# Antibody replacements against a Cellulomonadaceae DUF448 protein

The target was a DUF448 domain-containing protein from Cellulomonadaceae.

Target sequence: MSTHVPIRSCVGCRTKDRRSALVRLVIDHRSDDHPVVTVDRSACAPGRGVWVHEHPRCLDRALTTRAFPRGLRTTRAVDLSQVTEWLHTIRR

Starting antibody Fv, numbered sequentially along each chain: VH: QVQLVQSGAEVKKPGASVKVSCKASGYSFKYYAMGWFRQAPGQGLEWIGDIQIEVGITNYNEIFKGKATMTADTSTNTAYMELSSLRSEDTAVYYCSRRTNNNSLDYWGQGTLVTVSS VL: DIQMTQRPDSLSASVGDRVTMSCKSSQSLYDDFIFGDELTWYQQKPGQPPKLLIYWADTRESGVPDRFSGSGSGTDFTFTISSLQPEDIATYYCQNATYLHLTFGQGTKVEIK

Folding the sequences together gives this model.
Amino acid sequence: MSTHVPIRSCVGCRTKDRRSALVRLVIDHRSDDHPVVTVDRSACAPGRGVWVHEHPRCLDRALTTRAFPRGLRTTRAVDLSQVTEWLHTIRR
Amino acid sequence: QVQLVQSGAEVKKPGASVKVSCKASGYSFKYYAMGWFRQAPGQGLEWIGDIQIEVGITNYNEIFKGKATMTADTSTNTAYMELSSLRSEDTAVYYCSRRTNNNSLDYWGQGTLVTVSS
Amino acid sequence: DIQMTQRPDSLSASVGDRVTMSCKSSQSLYDDFIFGDELTWYQQKPGQPPKLLIYWADTRESGVPDRFSGSGSGTDFTFTISSLQPEDIATYYCQNATYLHLTFGQGTKVEIK
């Protein structure tokens, strides 16, 4: 058993958890208009990331507080449609 | 060039309603939040609420719940704030402002004076 | 809600003076997700809307003269005009930028002697 377990904070509920219990989001700059906040399930995408529990309450709180763009430290507009679709999916 | 142009001054009697518009240009309106504030003569700034247009989330200062209603029309890039049941203490300059992702207010409308008097 | 208290309420200074004012918050504005303090400063001249000067406690907005600066962390913040100019007559506001409820301090009015 590892004596070193990576810990991250959920941007929704602001509690700490093992990194393995959280889902990473990053900014995808492929769009030429607005960067897209993208779910990075492999946690391998380059750049700054934020972490969230895959739970409706945590995603809803993160959207309400704009925690994704705040935690990614971007002042420019971002497209959140992947996150809202994700929330729709897990509420079913 | 980011620009927020508000509707003109209004004079209202107590009990009436007013709807202030804020037309945005020069940026992608849908992907920012719009905040609403007021400033009574000689006073500081008071937050009324904001609307996150893309996701359809509104947040109101508790003292304005049931009194203020914020909407947005993406086809005209215009945000609206309606204030109901006006009283003389609602006399103020009303501002719209673009809220950035760090919650700073980087562009402001010119202000709309709403005067409530009998 | 986080309450923002500014000191002094007003001040009077000569052209060329160094001017400082403080802003205190009822809770820390430090956010460990961004590793920074979410405190913003605005200038408001009579008859005009507020103008953004400083965000993240110490970062100047583009086009803002370098005589304007911000400092501090946690609950205690300072705004400085290094050499007061006649056009700097205004009321200066700090703003909590950490949460949905965007609270402002009551303002510090700056006048020329």

All structures and binding effects here were computed and would need experiments to confirm them.

## Heavy p.Glu54Pro and light p.Thr98Pro

This mutant ranked lower than the baseline, the starting design. In CDR-H2, heavy Glu54 had hydrogen-bonded to the backbone of target Leu80, while the backbone of light Thr98 in CDR-L3 had bonded to target Arg70. Proline constrains the backbone and may have distorted either loop, but no reliable complex emerged to show this.

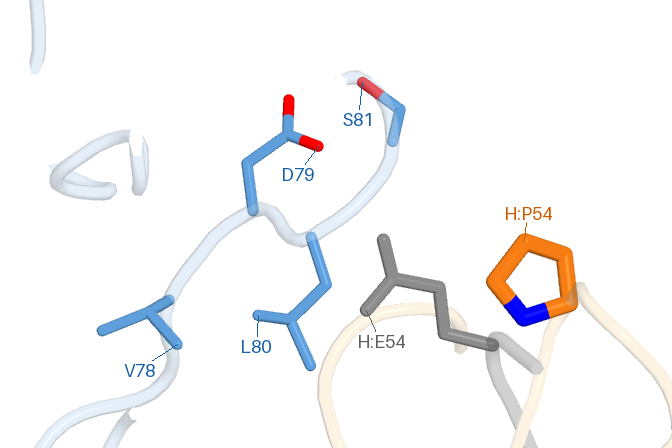
Heavy p.Glu54Pro near target Asp79 and Leu80, with the old side chain gray, the new one orange and target residues blue. These views use one predicted model apiece and draw its polar contacts as dashes; some don't hold up in repeat predictions, and the text doesn't count them.

## Heavy p.Tyr31Asn and heavy p.Gln52His

Together, these replacements were computed to be strongly unfavorable. Heavy Tyr31 in CDR-H1 had rested against target His34, Ala77 and Asp79, and heavy Gln52 in CDR-H2 had hydrogen-bonded to target Arg66 and the Thr64 backbone. Losing the aromatic surface or glutamine's reach could have been responsible, though the mutant's placement was uncertain.

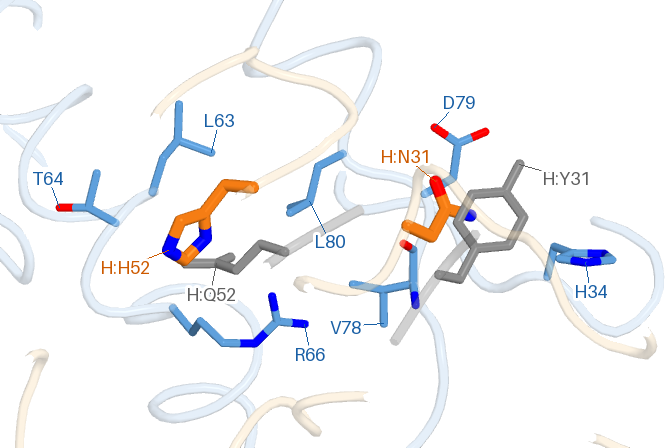
Heavy p.Tyr31Asn and p.Gln52His with target His34, Thr64, Arg66 and Asp79.

## Light p.Ile34Gln

The predicted effect of glutamine at this CDR-L1 position was negative. Light Ile34 had lain against target Arg73 and bonded to it through its own backbone. The mutant gave no dependable binding geometry. Glutamine can make the same backbone bond, so reduced hydrophobic character was a plausible cause.

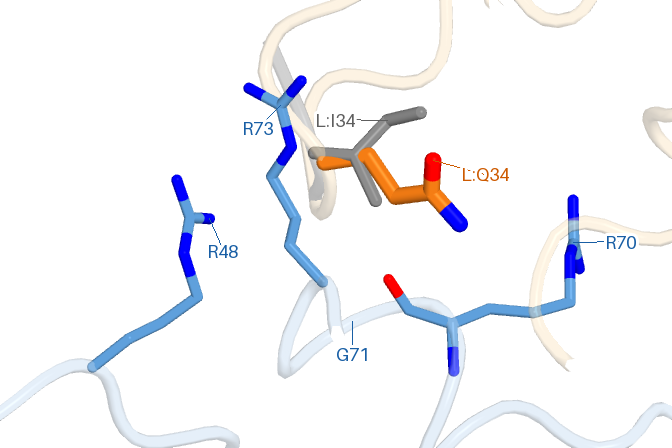
Light p.Ile34Gln near target Arg70, Gly71 and Arg73.

## Heavy p.Ile57Thr

Threonine here ranked lower than the baseline. Heavy Ile57 in CDR-H2 had covered target Leu63 and Thr64 on a helix. Threonine keeps the branching but is smaller and more polar, probably a poorer match for that patch. Its own contacts could not be modelled with confidence.

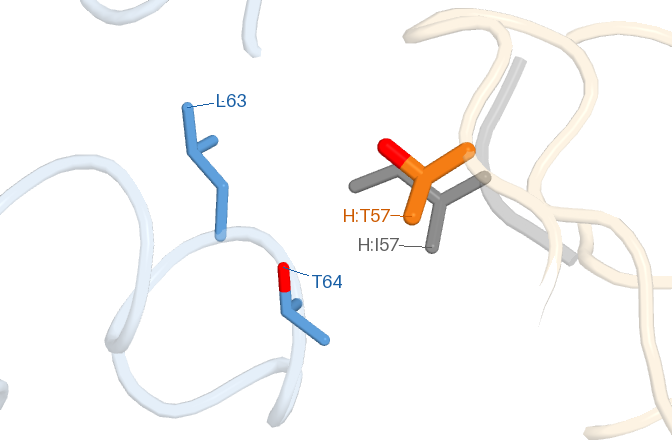
Heavy p.Ile57Thr beside target Leu63 and Thr64.

## Heavy p.Asn101Trp

This CDR-H3 replacement had a large negative predicted effect. Heavy Asn101 had fitted against target Pro69 and Thr75, hydrogen-bonding to Arg66 and the backbone of Thr74 and Arg76. A bulky indole likely could neither fit that space nor reproduce the amide's bonds, and no convincing complex was found.

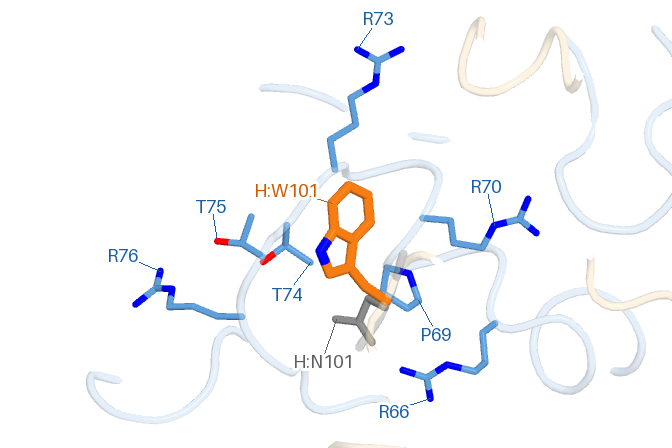
Heavy p.Asn101Trp among target Arg66, Pro69, Thr74, Thr75 and Arg76.

## Light p.Ile34Trp

The tryptophan mutant ranked about level with the baseline, which was retained. Isoleucine's contacts with target Arg73 gave way to packing against target Val11, Ala67, Arg70 and Gly71, and heavy Tyr31 gained a hydrogen bond to target Asp79. The new packing apparently offset the loss, suggesting that this position accepted hydrophobic bulk more readily than glutamine's amide.

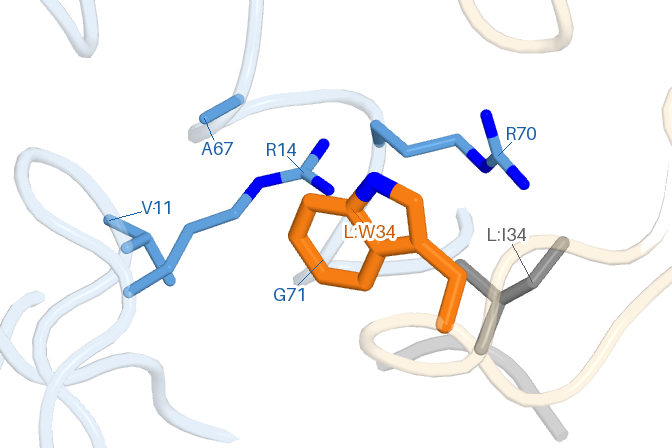
Light p.Ile34Trp near target Val11, Ala67, Arg70 and Gly71, with the old binder overlaid on the new pose.

## Heavy p.Asn103Asp

Aspartate was computed to be favorable, and this mutant became the baseline. Heavy Asn103 in CDR-H3 had only grazed target Arg70. Aspartate packed against it and formed salt bridges with target Arg66 and Arg70. Adding negative charge with almost no change in size probably outweighed the loss of heavy Gln52's hydrogen bond to Arg66.

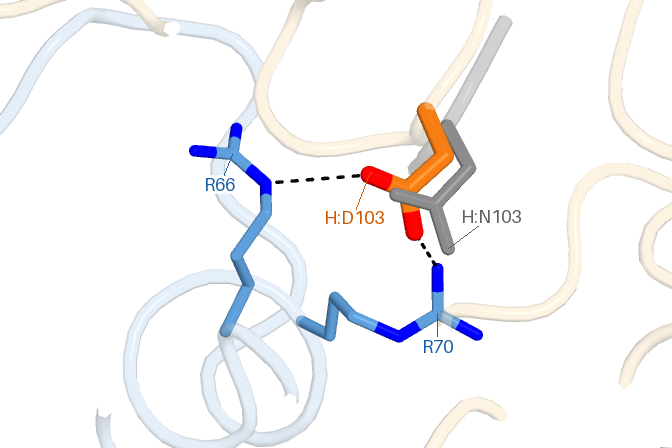
Heavy p.Asn103Asp with target Arg66 and Arg70.

## Heavy p.Tyr32Ile and heavy p.Asn101Phe

This pair ranked far lower than the new baseline. Heavy Tyr32 in CDR-H1 had contacted target Ala77, and heavy Asn101 had bonded to target Arg66 and the Arg76 backbone. The complex could not be placed reliably. Phenylalanine lacks the amide's bonding groups and echoed the tryptophan result at heavy 101, but the isoleucine may also have contributed.

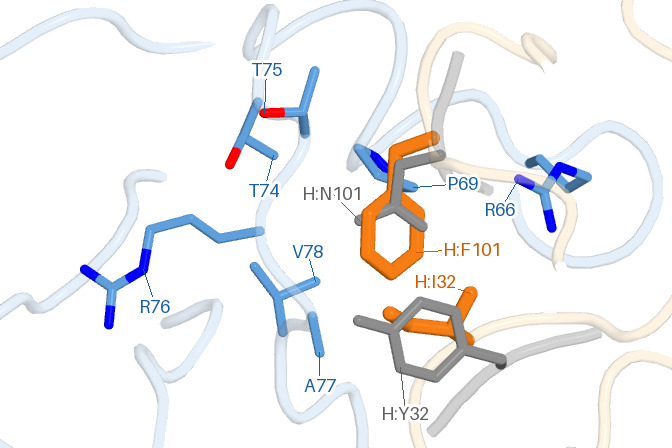
Heavy p.Tyr32Ile and p.Asn101Phe near target Arg66, Pro69, Arg76 and Ala77.

## Heavy p.Thr100Leu and light p.Tyr99Pro

The combined predicted effect was positive, and both replacements entered the baseline. In CDR-H3, heavy Thr100's backbone bond to target Arg66 disappeared, and leucine only brushed target Arg66, Thr75 and Arg76. In CDR-L3, proline kept light Tyr99's packing against target Thr65 and Arg70, gave up Arg14, and added a backbone bond to Arg66.

Heavy Tyr32 also gained contact with target Arg76 and a bond to the Ala77 backbone. Against that, heavy Arg98 came close to the like-charged Arg76, and heavy Asp103 lost its packing on Arg70. The loops may have settled into a better overall fit, but neither replacement could be credited alone.

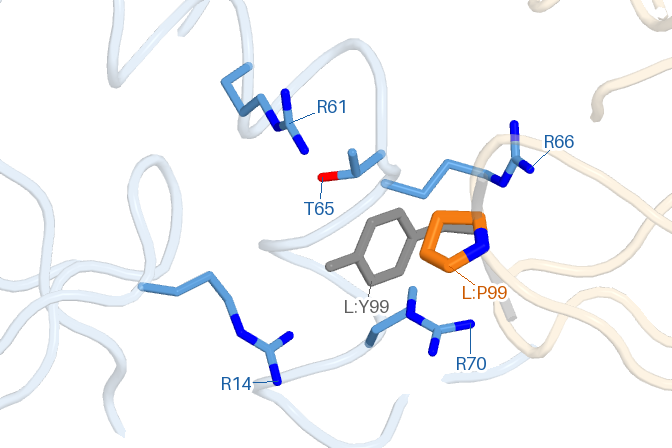
Light p.Tyr99Pro with target Arg14, Thr65, Arg66 and Arg70.

## Heavy p.Arg98Phe

Phenylalanine at the base of CDR-H3 was computed to be highly unfavorable. Heavy Arg98 had sat near target Arg76, so relief of repulsion might have been expected, yet the mutant had no trustworthy pose. The contacts did not explain this. Arginine at this position often supports the loop's shape, and may have done so here.

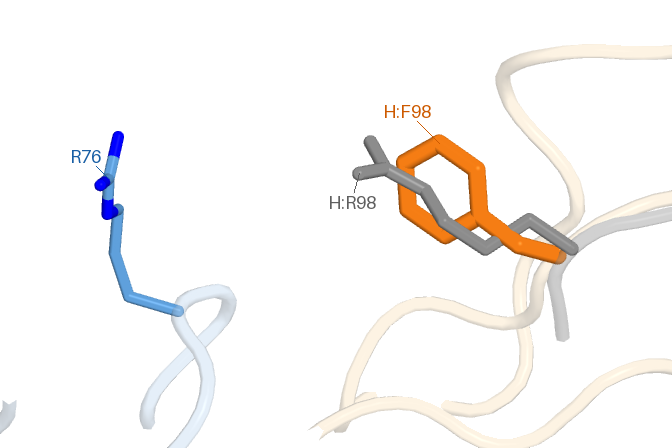
Heavy p.Arg98Phe near target Arg76.

## Heavy p.Ile57Pro

With proline here, the design ranked much lower. It still touched target Thr64 but lost isoleucine's contact with Leu63. Heavy Gln52 also lost its packing on target Arg66, and heavy Glu54 its bond to the Leu80 backbone. As with threonine, a smaller residue seemed to cover the helix poorly, and proline may additionally have bent CDR-H2.

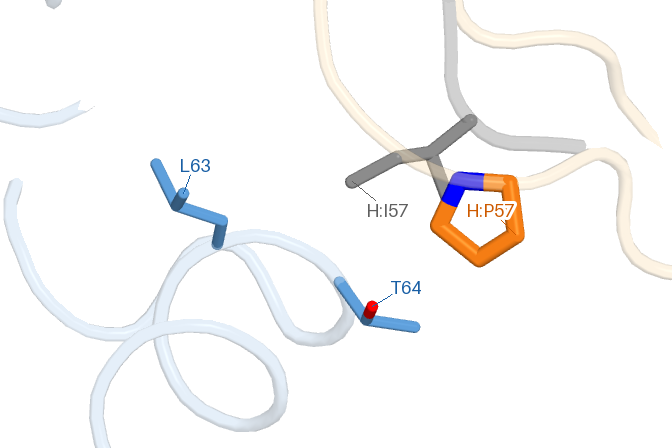
Heavy p.Ile57Pro beside target Leu63 and Thr64.

## Heavy p.Glu54Met

The predicted effect was essentially neutral, so glutamate stayed. Heavy Glu54 had bonded to the backbone of target Leu80 and Ser81 while sitting near the negatively charged Asp79. Methionine gave up those bonds, removed the charge conflict and packed against Asp79 and Leu80. The gains and losses appeared to cancel.

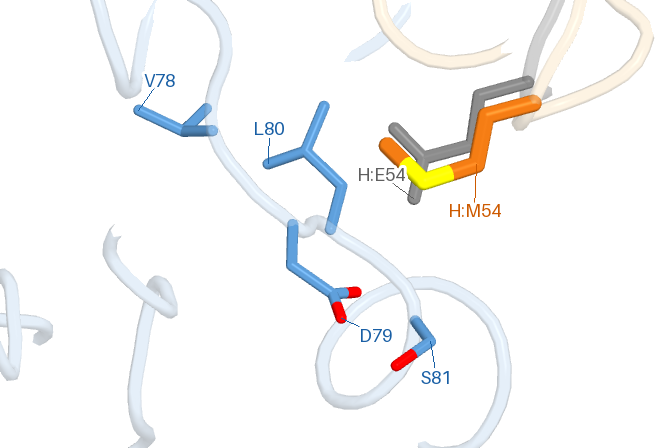
Heavy p.Glu54Met with target Asp79, Leu80 and Ser81.

## Heavy p.Tyr31Val and light p.Ile34Leu

These replacements together had a strongly negative predicted effect. Valine contacted target Ala77 instead of tyrosine's partners His34 and Asp79, whereas leucine preserved the backbone bond to target Arg73. Heavy Ser28 lost its bond to target His34, and heavy Glu54 its hold on Leu80. The losses clustered around heavy 31, hinting that the ring mattered, although it was never replaced alone.

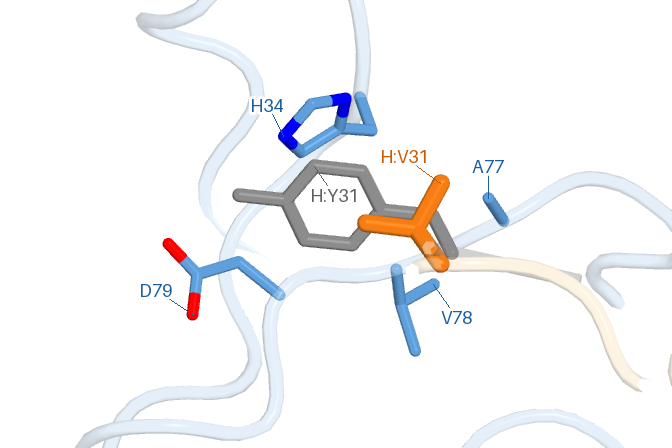
Heavy p.Tyr31Val near target His34, Ala77 and Asp79.

## Light p.Pro99Asp

Aspartate ranked lower than the baseline's proline. It formed a salt bridge with target Arg61 but surrendered the packing against Thr65 and Arg70 and the backbone bond to Arg66. Even on this arginine-rich surface, a new charge pair seemed insufficient to replace a close fit.

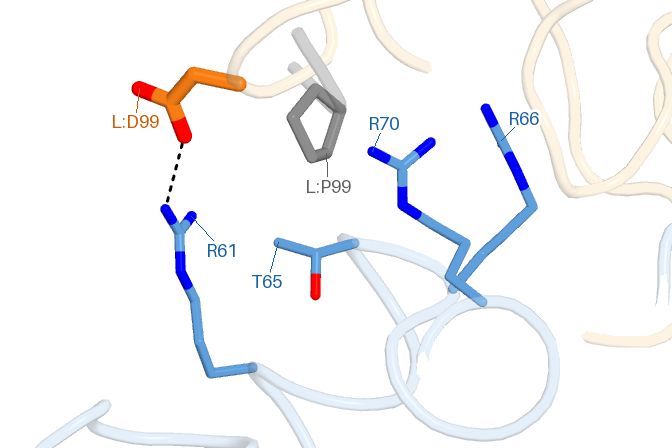
Light p.Pro99Asp with target Arg61, Thr65, Arg66 and Arg70.

## Heavy p.Asn102Leu

This CDR-H3 replacement was computed to be unfavorable. Leucine kept asparagine's contact with target Thr75 and added Arg70. However, neighboring heavy Asn101 lost its packing and backbone-to-backbone bond with Thr75, and light Phe33 lost contact with target Ser9. The extra hydrophobic surface likely came at the cost of the loop's alignment.

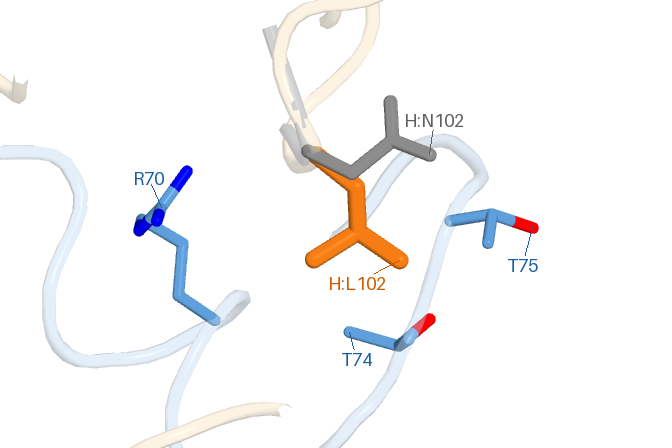
Heavy p.Asn102Leu near target Arg70, Thr74 and Thr75.

## Heavy p.Arg99Ser

The serine mutant ranked higher and became the baseline. Heavy Arg99 in CDR-H3 had pressed against target Arg66, bringing positive charges together, whereas serine hydrogen-bonded to it. New bonds also linked the heavy Leu100 backbone to Arg66, heavy Asn101 to the target Thr75 backbone, and heavy Asn59 to the target Thr64 backbone. Removing repulsion and bulk probably let the loops seat better, although light Asp31 lost its salt bridge with target Arg70.

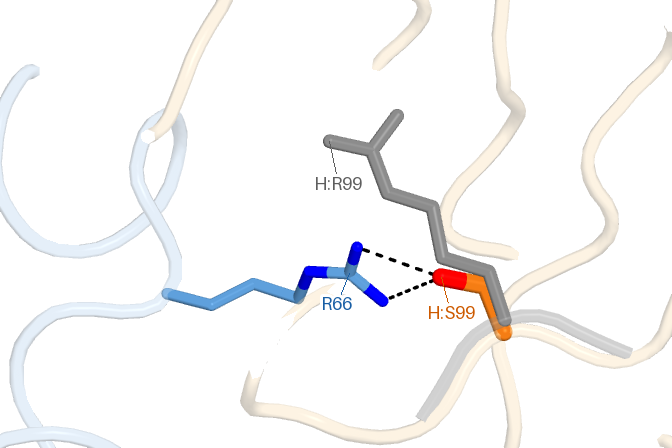
Heavy p.Arg99Ser beside target Arg66.

## Light p.Ala97Leu

Enlarging this CDR-L3 residue had a negative predicted effect. Leucine kept alanine's backbone bond to target Arg70 but added no target contact of its own. Heavy Tyr31 gained contact with target Ala77, while heavy Asn101 lost its bond to the Thr75 backbone. The bulk may have nudged CDR-H3, though the contacts gave only an indirect explanation.

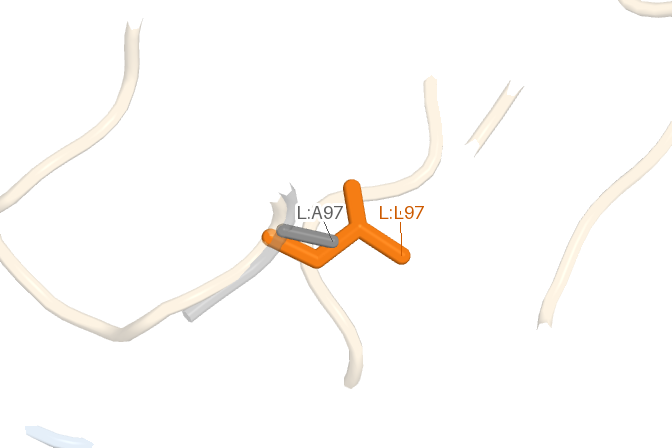
Light p.Ala97Leu, with no target residue close enough to be drawn.

## The resulting design

The best design carried heavy p.Arg99Ser, p.Thr100Leu and p.Asn103Asp with light p.Tyr99Pro. It ranked far higher than the start, and its interface was predicted with confidence.

Final sequence: VH: QVQLVQSGAEVKKPGASVKVSCKASGYSFKYYAMGWFRQAPGQGLEWIGDIQIEVGITNYNEIFKGKATMTADTSTNTAYMELSSLRSEDTAVYYCSRSLNNDSLDYWGQGTLVTVSS VL: DIQMTQRPDSLSASVGDRVTMSCKSSQSLYDDFIFGDELTWYQQKPGQPPKLLIYWADTRESGVPDRFSGSGSGTDFTFTISSLQPEDIATYYCQNATPLHLTFGQGTKVEIK

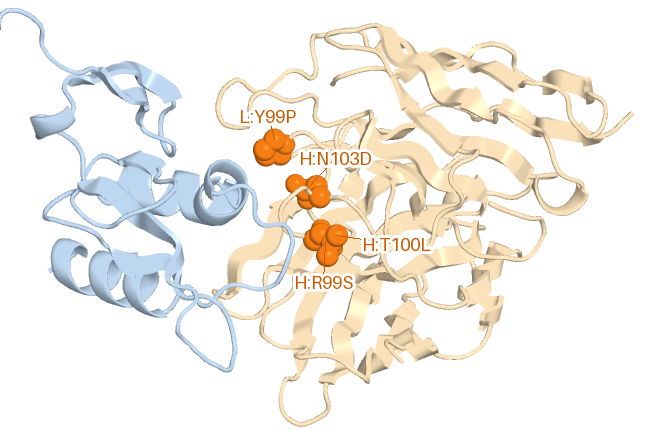
The whole final complex, with the target pale blue, the binder pale orange and side chains that differ from the start as orange spheres.

## What the predictions favored against this target

Target Arg66 and Arg70 lay at the center of the modelled interface. The predictions favored an acid at heavy 103 to pair with them and a small, uncharged hydrogen-bonding residue at heavy 99. Light Glu38 also paired with Arg70, and light Asp31 and Asp32 with target Arg14, though these acids were never varied.

Elsewhere, shape appeared to matter most. The target loop around Thr75 favored compact amides at heavy 101 and 102, and the helical Leu63–Thr64 patch favored a hydrophobic residue such as isoleucine at heavy 57. Light Pro99, introduced with heavy Leu100, fitted against target Thr65 and Arg70. Heavy Tyr31 and Tyr32 seemed worth keeping, on evidence from paired replacements only. Light 34 accepted isoleucine or tryptophan, and heavy 54 glutamate or methionine.

The predictions argued against aromatics at heavy 98 or 101, leucine at heavy 102 or light 97, glutamine at light 34, and proline or threonine at heavy 57. Charge changes were favored where they complemented Arg66 and Arg70, but not where an acid displaced existing packing, as at light 99.